# Nanobody variants against a bacterial polymer-forming cytoskeletal protein

Target, a bacterial polymer-forming cytoskeletal protein (possibly a single domain): MKKRDEINAFLGSNTEFEGKLSFAGTVRIDGRFKGEIYTEGTLIVGETALIESNVYVNHIVISGEIRGNIVAGKRIEIHAPGKVFGNIEAPAVVIDEGVIFEGNCRMTKPNQSEEQKLAVVR

Starting nanobody (VHH): QWQLVESGGGLVQAGGSLRLSCTASGFTARILVMGWYRQTAGNEREWVAAILDGGSTNYADSVKGRFTISRDNAKNTVYLQMNSLKPEDTAVYYCAALYFSPDPEIGIRWYWGQGTPVTVSS

Backbone model:
Amino acid sequence: MKKRDEINAFLGSNTEFEGKLSFAGTVRIDGRFKGEIYTEGTLIVGETALIESNVYVNHIVISGEIRGNIVAGKRIEIHAPGKVFGNIEAPAVVIDEGVIFEGNCRMTKPNQSEEQKLAVVR
Amino acid sequence: QWQLVESGGGLVQAGGSLRLSCTASGFTARILVMGWYRQTAGNEREWVAAILDGGSTNYADSVKGRFTISRDNAKNTVYLQMNSLKPEDTAVYYCAALYFSPDPEIGIRWYWGQGTPVTVSS
Repeated sequence: MKKRDEINAFLGSNTEFEGKLSFAGTVRIDGRFKGEIYTEGTLIVGETALIESNVYVNHIVISGEIRGNIVAGKRIEIHAPGKVFGNIEAPAVVIDEGVIFEGNCRMTKPNQSEEQKLAVVR
Repeated sequence: QWQLVESGGGLVQAGGSLRLSCTASGFTARILVMGWYRQTAGNEREWVAAILDGGSTNYADSVKGRFTISRDNAKNTVYLQMNSLKPEDTAVYYCAALYFSPDPEIGIRWYWGQGTPVTVSS
């Protein structure tokens, strides 16, 4: 019985790392990271995290602070008290109340763009 | 169909040079990262170098100053210039591409070449 589905690594709140992070599965970061992040997997950014990085993932769940651009192949979720400074791109984006987001957002699924349908409401 | 084709591997004496190339064909959407990994028997694949779609480059510490990744004017071909080769550089070298598929069921996915063997004799 697994308690946490496929968490491959955990970077704790009092840690600082710089470099390139590449992984499969799920990584949680609660500390400070600077560099580049590439994965087909999931990145979980805890409330104490500060990430100065470009991030390429399939799924990201953000409760901490990211400075940089995020491209997600499937989904970006930003929950309070999350802060994102930079451009985000994903086919699905959720931004909760109480989030700080400063940048541009592009949704990249033209064949399922609910934004386009809503924007053409008469 | 997506295809990555490597060339340029071979046998070389320590201190020598090789240039690997990788041509991506059949990719109609955006390639986010192209790069090189290498693998020795019994070990996991190891990052060597990457070039992002914006042109930034990254290198493993073990190859900094000796290897150079570059892209030609055709956006889908990358090169790895390997200088001052050492026996510990002996590996199968794989081209890799992180592709942002427009298919929401796929998302971001790594695509891999078949590998090109490099042997550095002492």

The site spans target strands bearing Lys20, Glu36, Tyr38, Asn54, Tyr56, Val71 and Glu89, and loops that include Glu40, Asn58 and Gly73. The starting binder meets it with all three complementarity-determining regions (CDRs) and framework Trp47. Each chain is numbered sequentially, without an antibody numbering scheme.

All structures and binding outcomes here are computed predictions, not measurements. Each step applies substitutions to the template, the best design up to that point, and is compared with it.

## 1. L52E and S56T

For L52E and S56T, the direction of predicted binding is sharply upward. In CDR2, Leu52 rests against target Tyr56, whereas Glu52 hydrogen-bonds to target Tyr38, Asn54 and Tyr56 while lying against both rings. Binder Thr56 only grazes target Asn54, where serine has no steady contact. Binder Ala50 and Asn58 also gain contact with target Tyr38 and Glu36, respectively. A polar residue at position 52 probably suits the tyrosine hydroxyls, although neither substitution is isolated. Both enter the template.

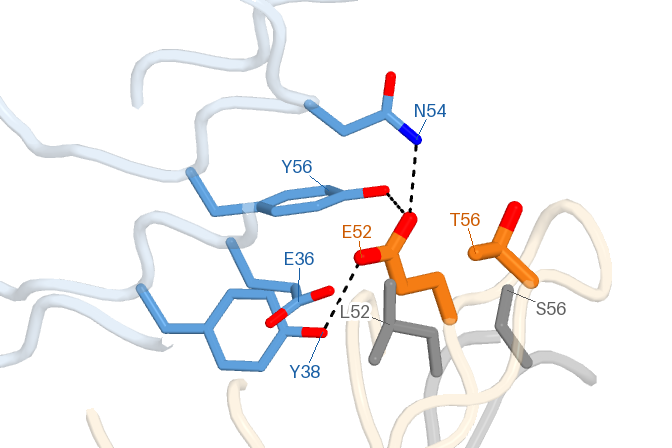
L52E and S56T near target Glu36, Tyr38, Asn54 and Tyr56, with old side chains gray, new ones orange and target residues blue. The close-ups each come from a single predicted structure, whose polar contacts are dashed; the text follows the consensus of the predictions, so the two can differ.

## 2. V33M and N58K

With V33M and N58K, the binder is predicted to hold the target less firmly. Met33 in CDR1 touches target Tyr38 and Tyr56, as valine does. Lys58 in CDR2 forms a salt bridge with target Glu36 but lacks the asparagine's hydrogen bond to target Tyr38. That tyrosine also loses its bond to binder Glu52 and its contact with binder Ala50, which may outweigh the new charge pair. The template is unchanged.

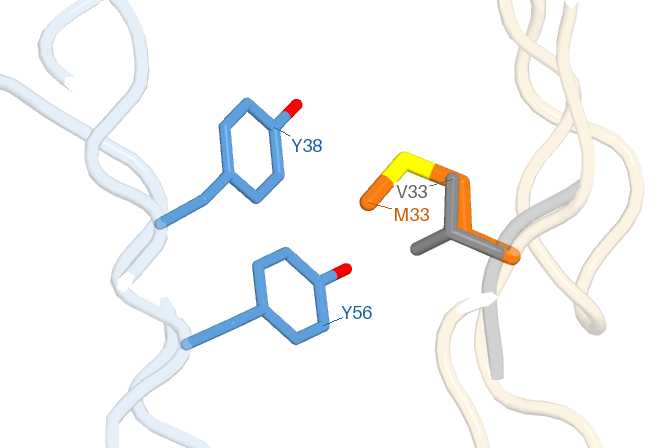
V33M beside target Tyr38 and Tyr56, with the old binder laid onto the new pose.

## 3. R30G, E105N and R109N

When R30G, E105N and R109N are applied, binding is expected to weaken greatly. In the template, CDR1 Arg30 pairs with target Glu89, while in CDR3 Glu105 makes a backbone hydrogen bond to target Lys74 and Arg109 lies against target Glu40. The variant cannot be placed reliably, so removal of the salt bridge is only a plausible cause. The template stands.

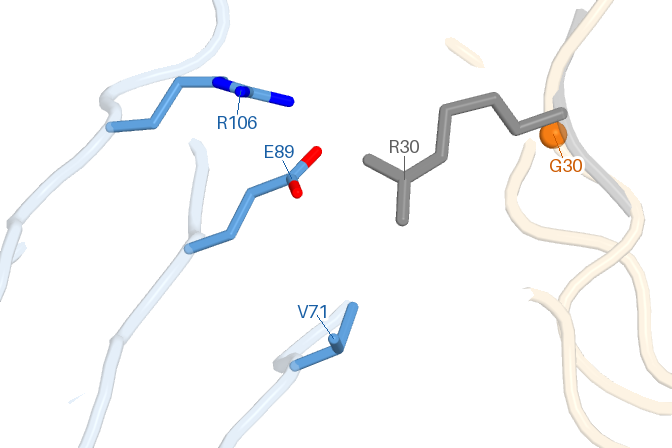
R30G near target Val71, Glu89 and Arg106.

## 4. E52N, F100L and I108L

For E52N, F100L and I108L, predicted binding moves upward. Asn52 keeps the hydrogen bond to target Tyr56 and exchanges those to Tyr38 and Asn54 for one to target Glu36, to which an amide can donate. Binder Asp53 now bonds to target Tyr56 too.

In CDR3, Leu100 only skims target Val71 and Gly73, against which phenylalanine sits closely. Leu108 retains isoleucine's contacts with target Tyr56 and Val57 and its backbone bond to target Asn58, and adds packing against that asparagine and Gly73. The gain cannot be apportioned, and all three substitutions carry forward.

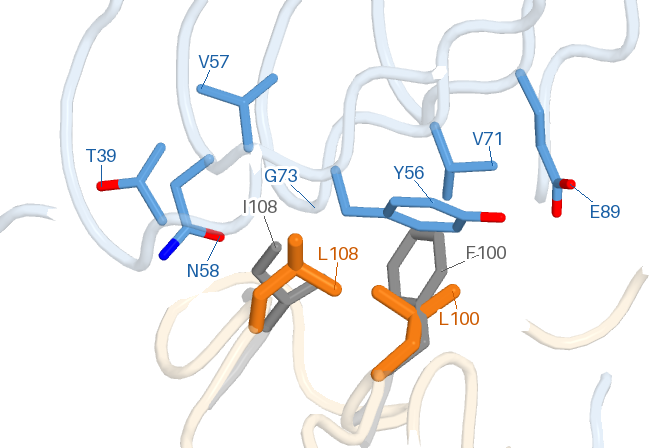
I108L and F100L among target Tyr56, Val57, Asn58, Val71, Gly73 and Glu89.

## 5. V33I, T56S and R109S

With V33I, T56S and R109S, the modelled hold on the target is much looser. Binder Ile33 still meets target Tyr38 and Tyr56, Ser56 gives up most of threonine's contact with target Glu36, and Ser109 replaces a faint contact with target Glu40 by a hydrogen bond. Binder Asn52 and Asp53 lose their respective bonds to target Glu36 and Tyr56, suggesting that the combination unsettles CDR2. The template is kept.

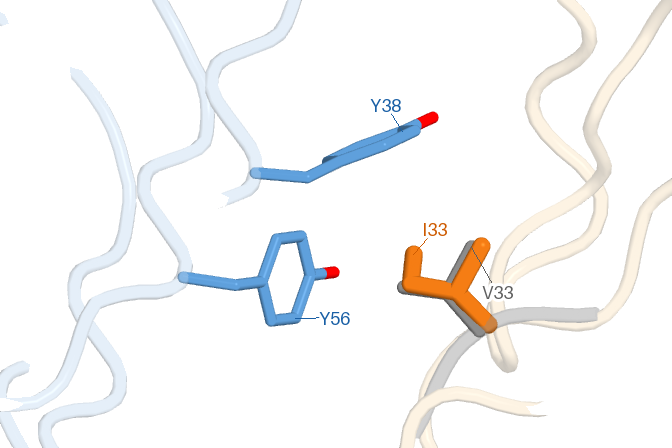
V33I beside target Tyr38 and Tyr56.

## 6. N52L and P102R

When N52L and P102R are applied, predicted binding weakens. Binder Leu52 lies against target Glu36, Tyr38 and Tyr56 but cannot supply asparagine's hydrogen bonds. In CDR3, Pro102 shares a backbone-to-backbone hydrogen bond with target Asn111, whereas Arg102 merely brushes target Pro110. Either loss could account for the result, and neither substitution is retained.

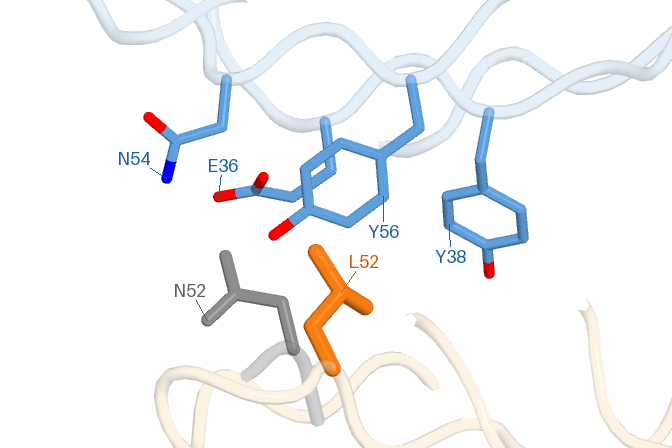
N52L near target Glu36, Tyr38, Asn54 and Tyr56.

## 7. N52D and D53Y

For N52D and D53Y, the direction of computed binding is downward. Binder Asp52 hydrogen-bonds to target Asn54 and Tyr56 but sets a negative charge beside target Glu36, formerly a bonding partner. Binder Tyr53 finds no steady contact to replace aspartate's bond to target Tyr56. Repulsion and lost bonding probably both contribute. The template remains as it is.

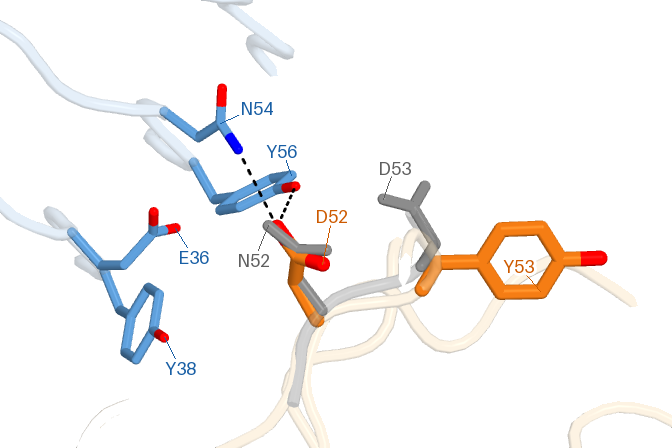
N52D and D53Y near target Glu36, Tyr38, Asn54 and Tyr56.

## 8. N52F and P102S

With N52F and P102S, the binder is predicted to hold the target far less firmly. Binder Phe52 touches target Glu36, Tyr38 and Tyr56 without the amide's hydrogen bonds, and binder Ala50 and Asn58 lose packing contacts. Binder Ser102 keeps the backbone bond with target Asn111 and adds a bond to the backbone of target Gln112. The bulky ring therefore seems the likelier cause, though it is not tested alone. The template stands.

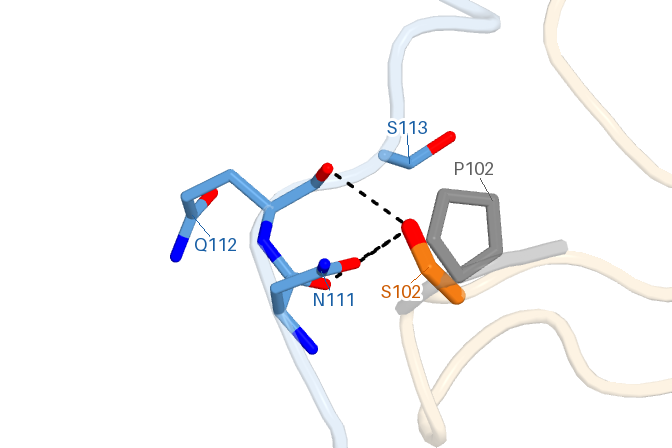
P102S beside target Asn111, Gln112 and Ser113, with the old binder laid onto the new pose.

## 9. V33L and L108F

When V33L and L108F are applied, binding is expected to weaken markedly. Template residues Val33 and Leu108 both touch target Tyr56, and both replacements are larger. Crowding around that ring is a reasonable inference, but the variant has no dependable pose to confirm it. Neither substitution carries forward.

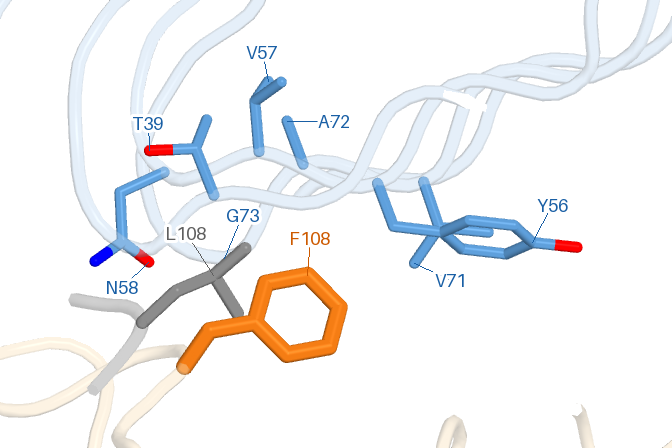
L108F among target Tyr56, Val57, Asn58, Val71 and Gly73.

## 10. R30K, P102E and G107R

For R30K, P102E and G107R, predicted binding moves steeply downward. In the template, Arg30 pairs with target Glu89, Pro102 bonds to the backbone of target Asn111, and CDR3 Gly107 lightly touches target Asn58, Gly73 and Lys74. Arginine at position 107 may bring unwelcome bulk and charge near that lysine, but the variant's placement is too uncertain for contacts to explain the result. The template is unchanged.

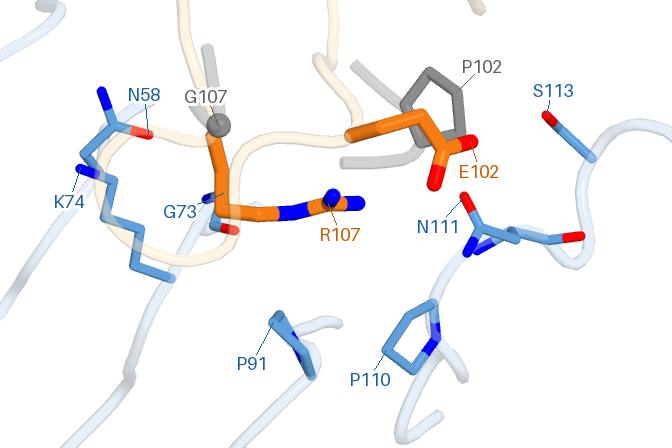
P102E and G107R near target Asn58, Gly73, Lys74, Pro110 and Asn111, with the variant laid onto the template's pose.

## 11. V33I, D53T and W110Y

With V33I, D53T and W110Y, the computed hold on the target is much weaker. Binder Ile33 keeps valine's partners, but Thr53 loses the bond to target Tyr56. In CDR3, Tyr110 preserves the backbone bond to target Glu40 yet lacks tryptophan's contact with target Tyr38. Binder Asn52 loses its bond to target Glu36, as in step 5, hinting that the shared V33I disturbs CDR2. The template is kept.

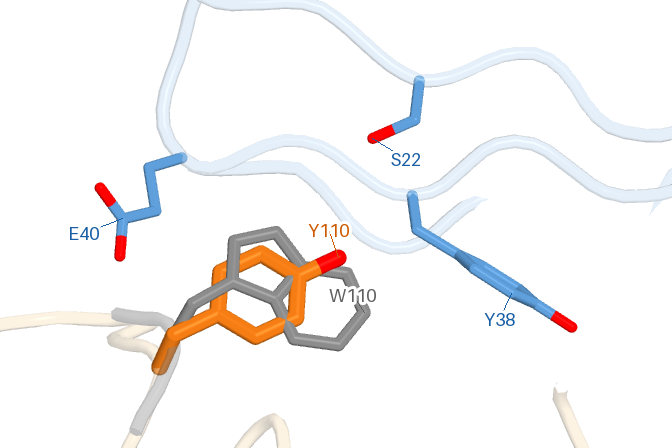
W110Y near target Ser22, Tyr38 and Glu40.

## 12. E105D and L108D

When E105D and L108D are applied, predicted binding weakens greatly. Template Glu105 has only a glancing contact with target Lys74, while Leu108 nestles against target Tyr56, Val57, Asn58 and Gly73. A carboxylate in that largely nonpolar setting is probably costly, although no reliable pose shows the new contacts. Both substitutions are set aside.

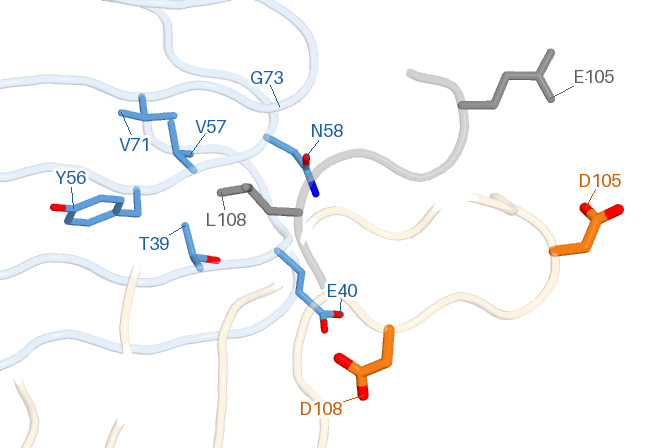
L108D and E105D near target Glu40, Tyr56, Val57, Asn58 and Gly73, with the variant laid onto the template's pose.

## 13. N52D and P102S

For N52D and P102S, the direction of modelled binding is downward. Binder Asp52 again bonds to target Asn54 and Tyr56 while facing the like charge of Glu36. Binder Ser102 only skims target Pro110, Asn111 and Gln112, this time without proline's backbone bond. Agreement with step 7 suggests that aspartate suits position 52 less well than asparagine, although neither step isolates it. The template stands.

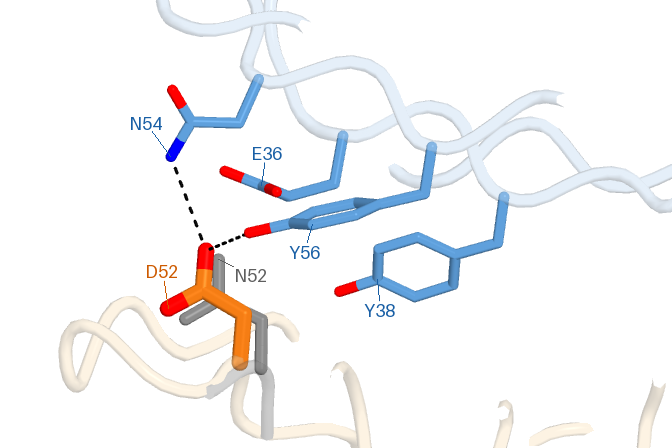
N52D near target Glu36, Tyr38, Asn54 and Tyr56.

## 14. L98Y and P102R

With L98Y and P102R, the binder is expected to hold the target far less firmly. In the template's CDR3, Leu98 rests against target Tyr38 and Pro102 bonds to target Asn111. Tyrosine may be too large for position 98, but without a trustworthy pose the cause remains open. The template is unchanged.

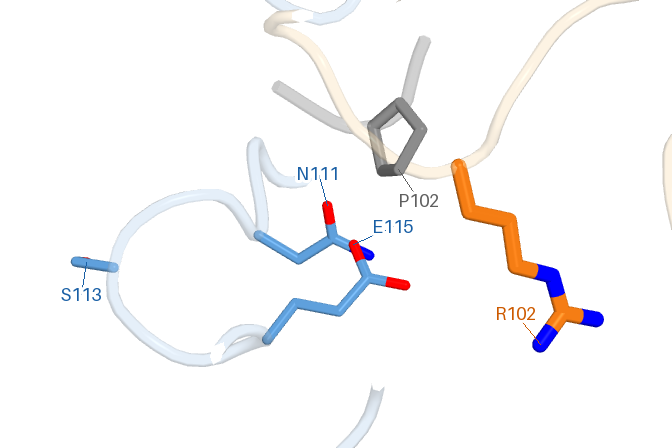
P102R near target Asn111, Ser113 and Glu115.

## 15. N58L and L108I

When N58L and L108I are applied, binding is expected to strengthen. Binder Leu58 gives up asparagine's hydrogen bond to target Tyr38, keeps contact with target Lys20 and Glu36, and extends to target Gly19. Leucine plausibly fits the aliphatic stems of those charged side chains. Binder Ile108 keeps the contacts with target Tyr56, Val57 and Gly73 and the backbone bond to target Asn58, though it no longer packs against that asparagine. Their separate effects are unknown, and both substitutions enter the template.

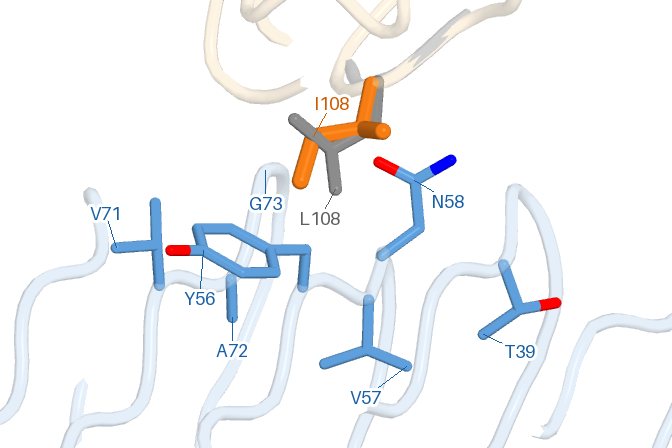
L108I among target Tyr56, Val57, Asn58, Val71 and Gly73.

## 16. L32H and P104A

For L32H and P104A, predicted binding moves downward. His32 in CDR1 keeps leucine's partners, target Tyr56 and Val71, and Ala104 in CDR3 still meets target Pro110. Contact with target Gly73 passes from binder Ile108 to Leu100. These small differences do not clearly explain the outcome, though a more polar residue at 32 or a more flexible CDR3 could matter. The template is kept.

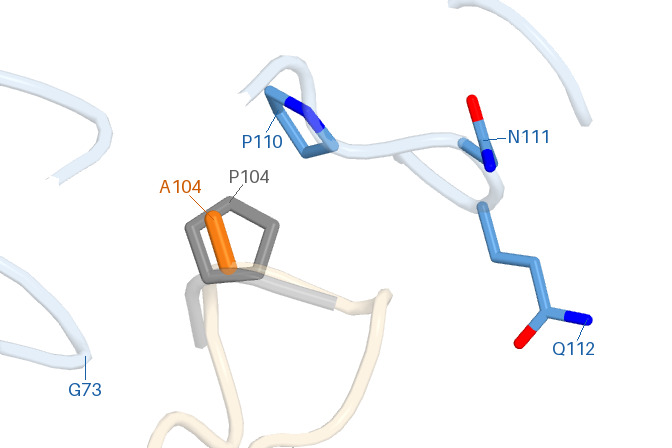
P104A near target Gly73, Pro110, Asn111 and Gln112.

## 17. R30Y, I106Q and W110N

With R30Y, I106Q and W110N, the predicted hold on the target is far looser. The pose shifts, and binder Tyr30 only grazes target Val120, with no salt bridge to Glu89. CDR3 Gln106, like isoleucine, lightly touches target Asn58 and Lys74. Binder Asn110 hydrogen-bonds to target Glu40 but leaves target Tyr38 without its tryptophan contact. The losses at positions 30 and 110 are the likely causes, and the template stands.

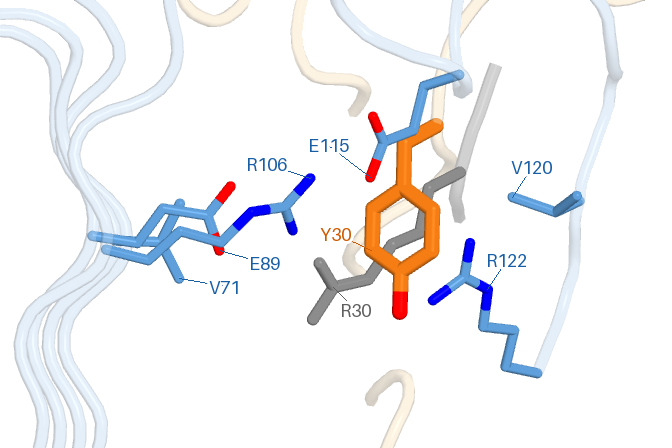
R30Y with target Val71, Glu89, Arg106 and Val120.

## Final design and interface preferences

The best design overall is the variant from step 15: QWQLVESGGGLVQAGGSLRLSCTASGFTARILVMGWYRQTAGNEREWVAAINDGGTTLYADSVKGRFTISRDNAKNTVYLQMNSLKPEDTAVYYCAALYLSPDPEIGIRWYWGQGTPVTVSS

It differs from the start by L52N, S56T, N58L and F100L, with position 108 back at isoleucine. Its predicted binding is far better than that of the start, and its interface is modelled with confidence.

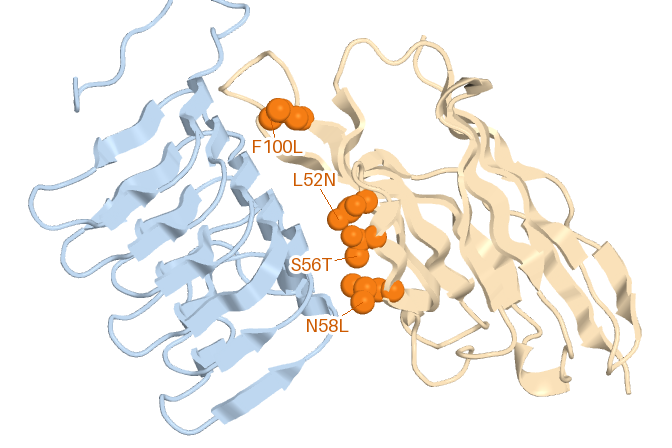
The final complex, with the target pale blue, the binder pale orange and side chains that differ from the start as orange spheres.

Because substitutions come in groups, preferences at single positions are inferences. The predictions favor a close-fitting nonpolar surface over target Tyr38 and Tyr56, formed by binder Leu32, Val33, Ala50, Leu98, Trp110 and isoleucine or leucine at 108. Beside it they favor polar CDR2 residues: a neutral amide at 52 linking target Glu36 and Tyr56, Asp53 bonding to the same tyrosine, and Thr56 against the same glutamate.

Around this core, the favored binder sets Leu58 against target Gly19, Lys20 and Glu36, and pairs Arg30 with target Glu89. It keeps the CDR3 prolines at 102 and 104, along with backbone hydrogen bonds from positions 102, 108 and 110 to target Asn111, Asn58 and Glu40, respectively.

In the binder, the predictions disfavor added bulk at 33, 98 or 107, a hydrophobic residue or aspartate at 52, phenylalanine or aspartate at 108, and replacement of Arg30, Asp53 or Trp110.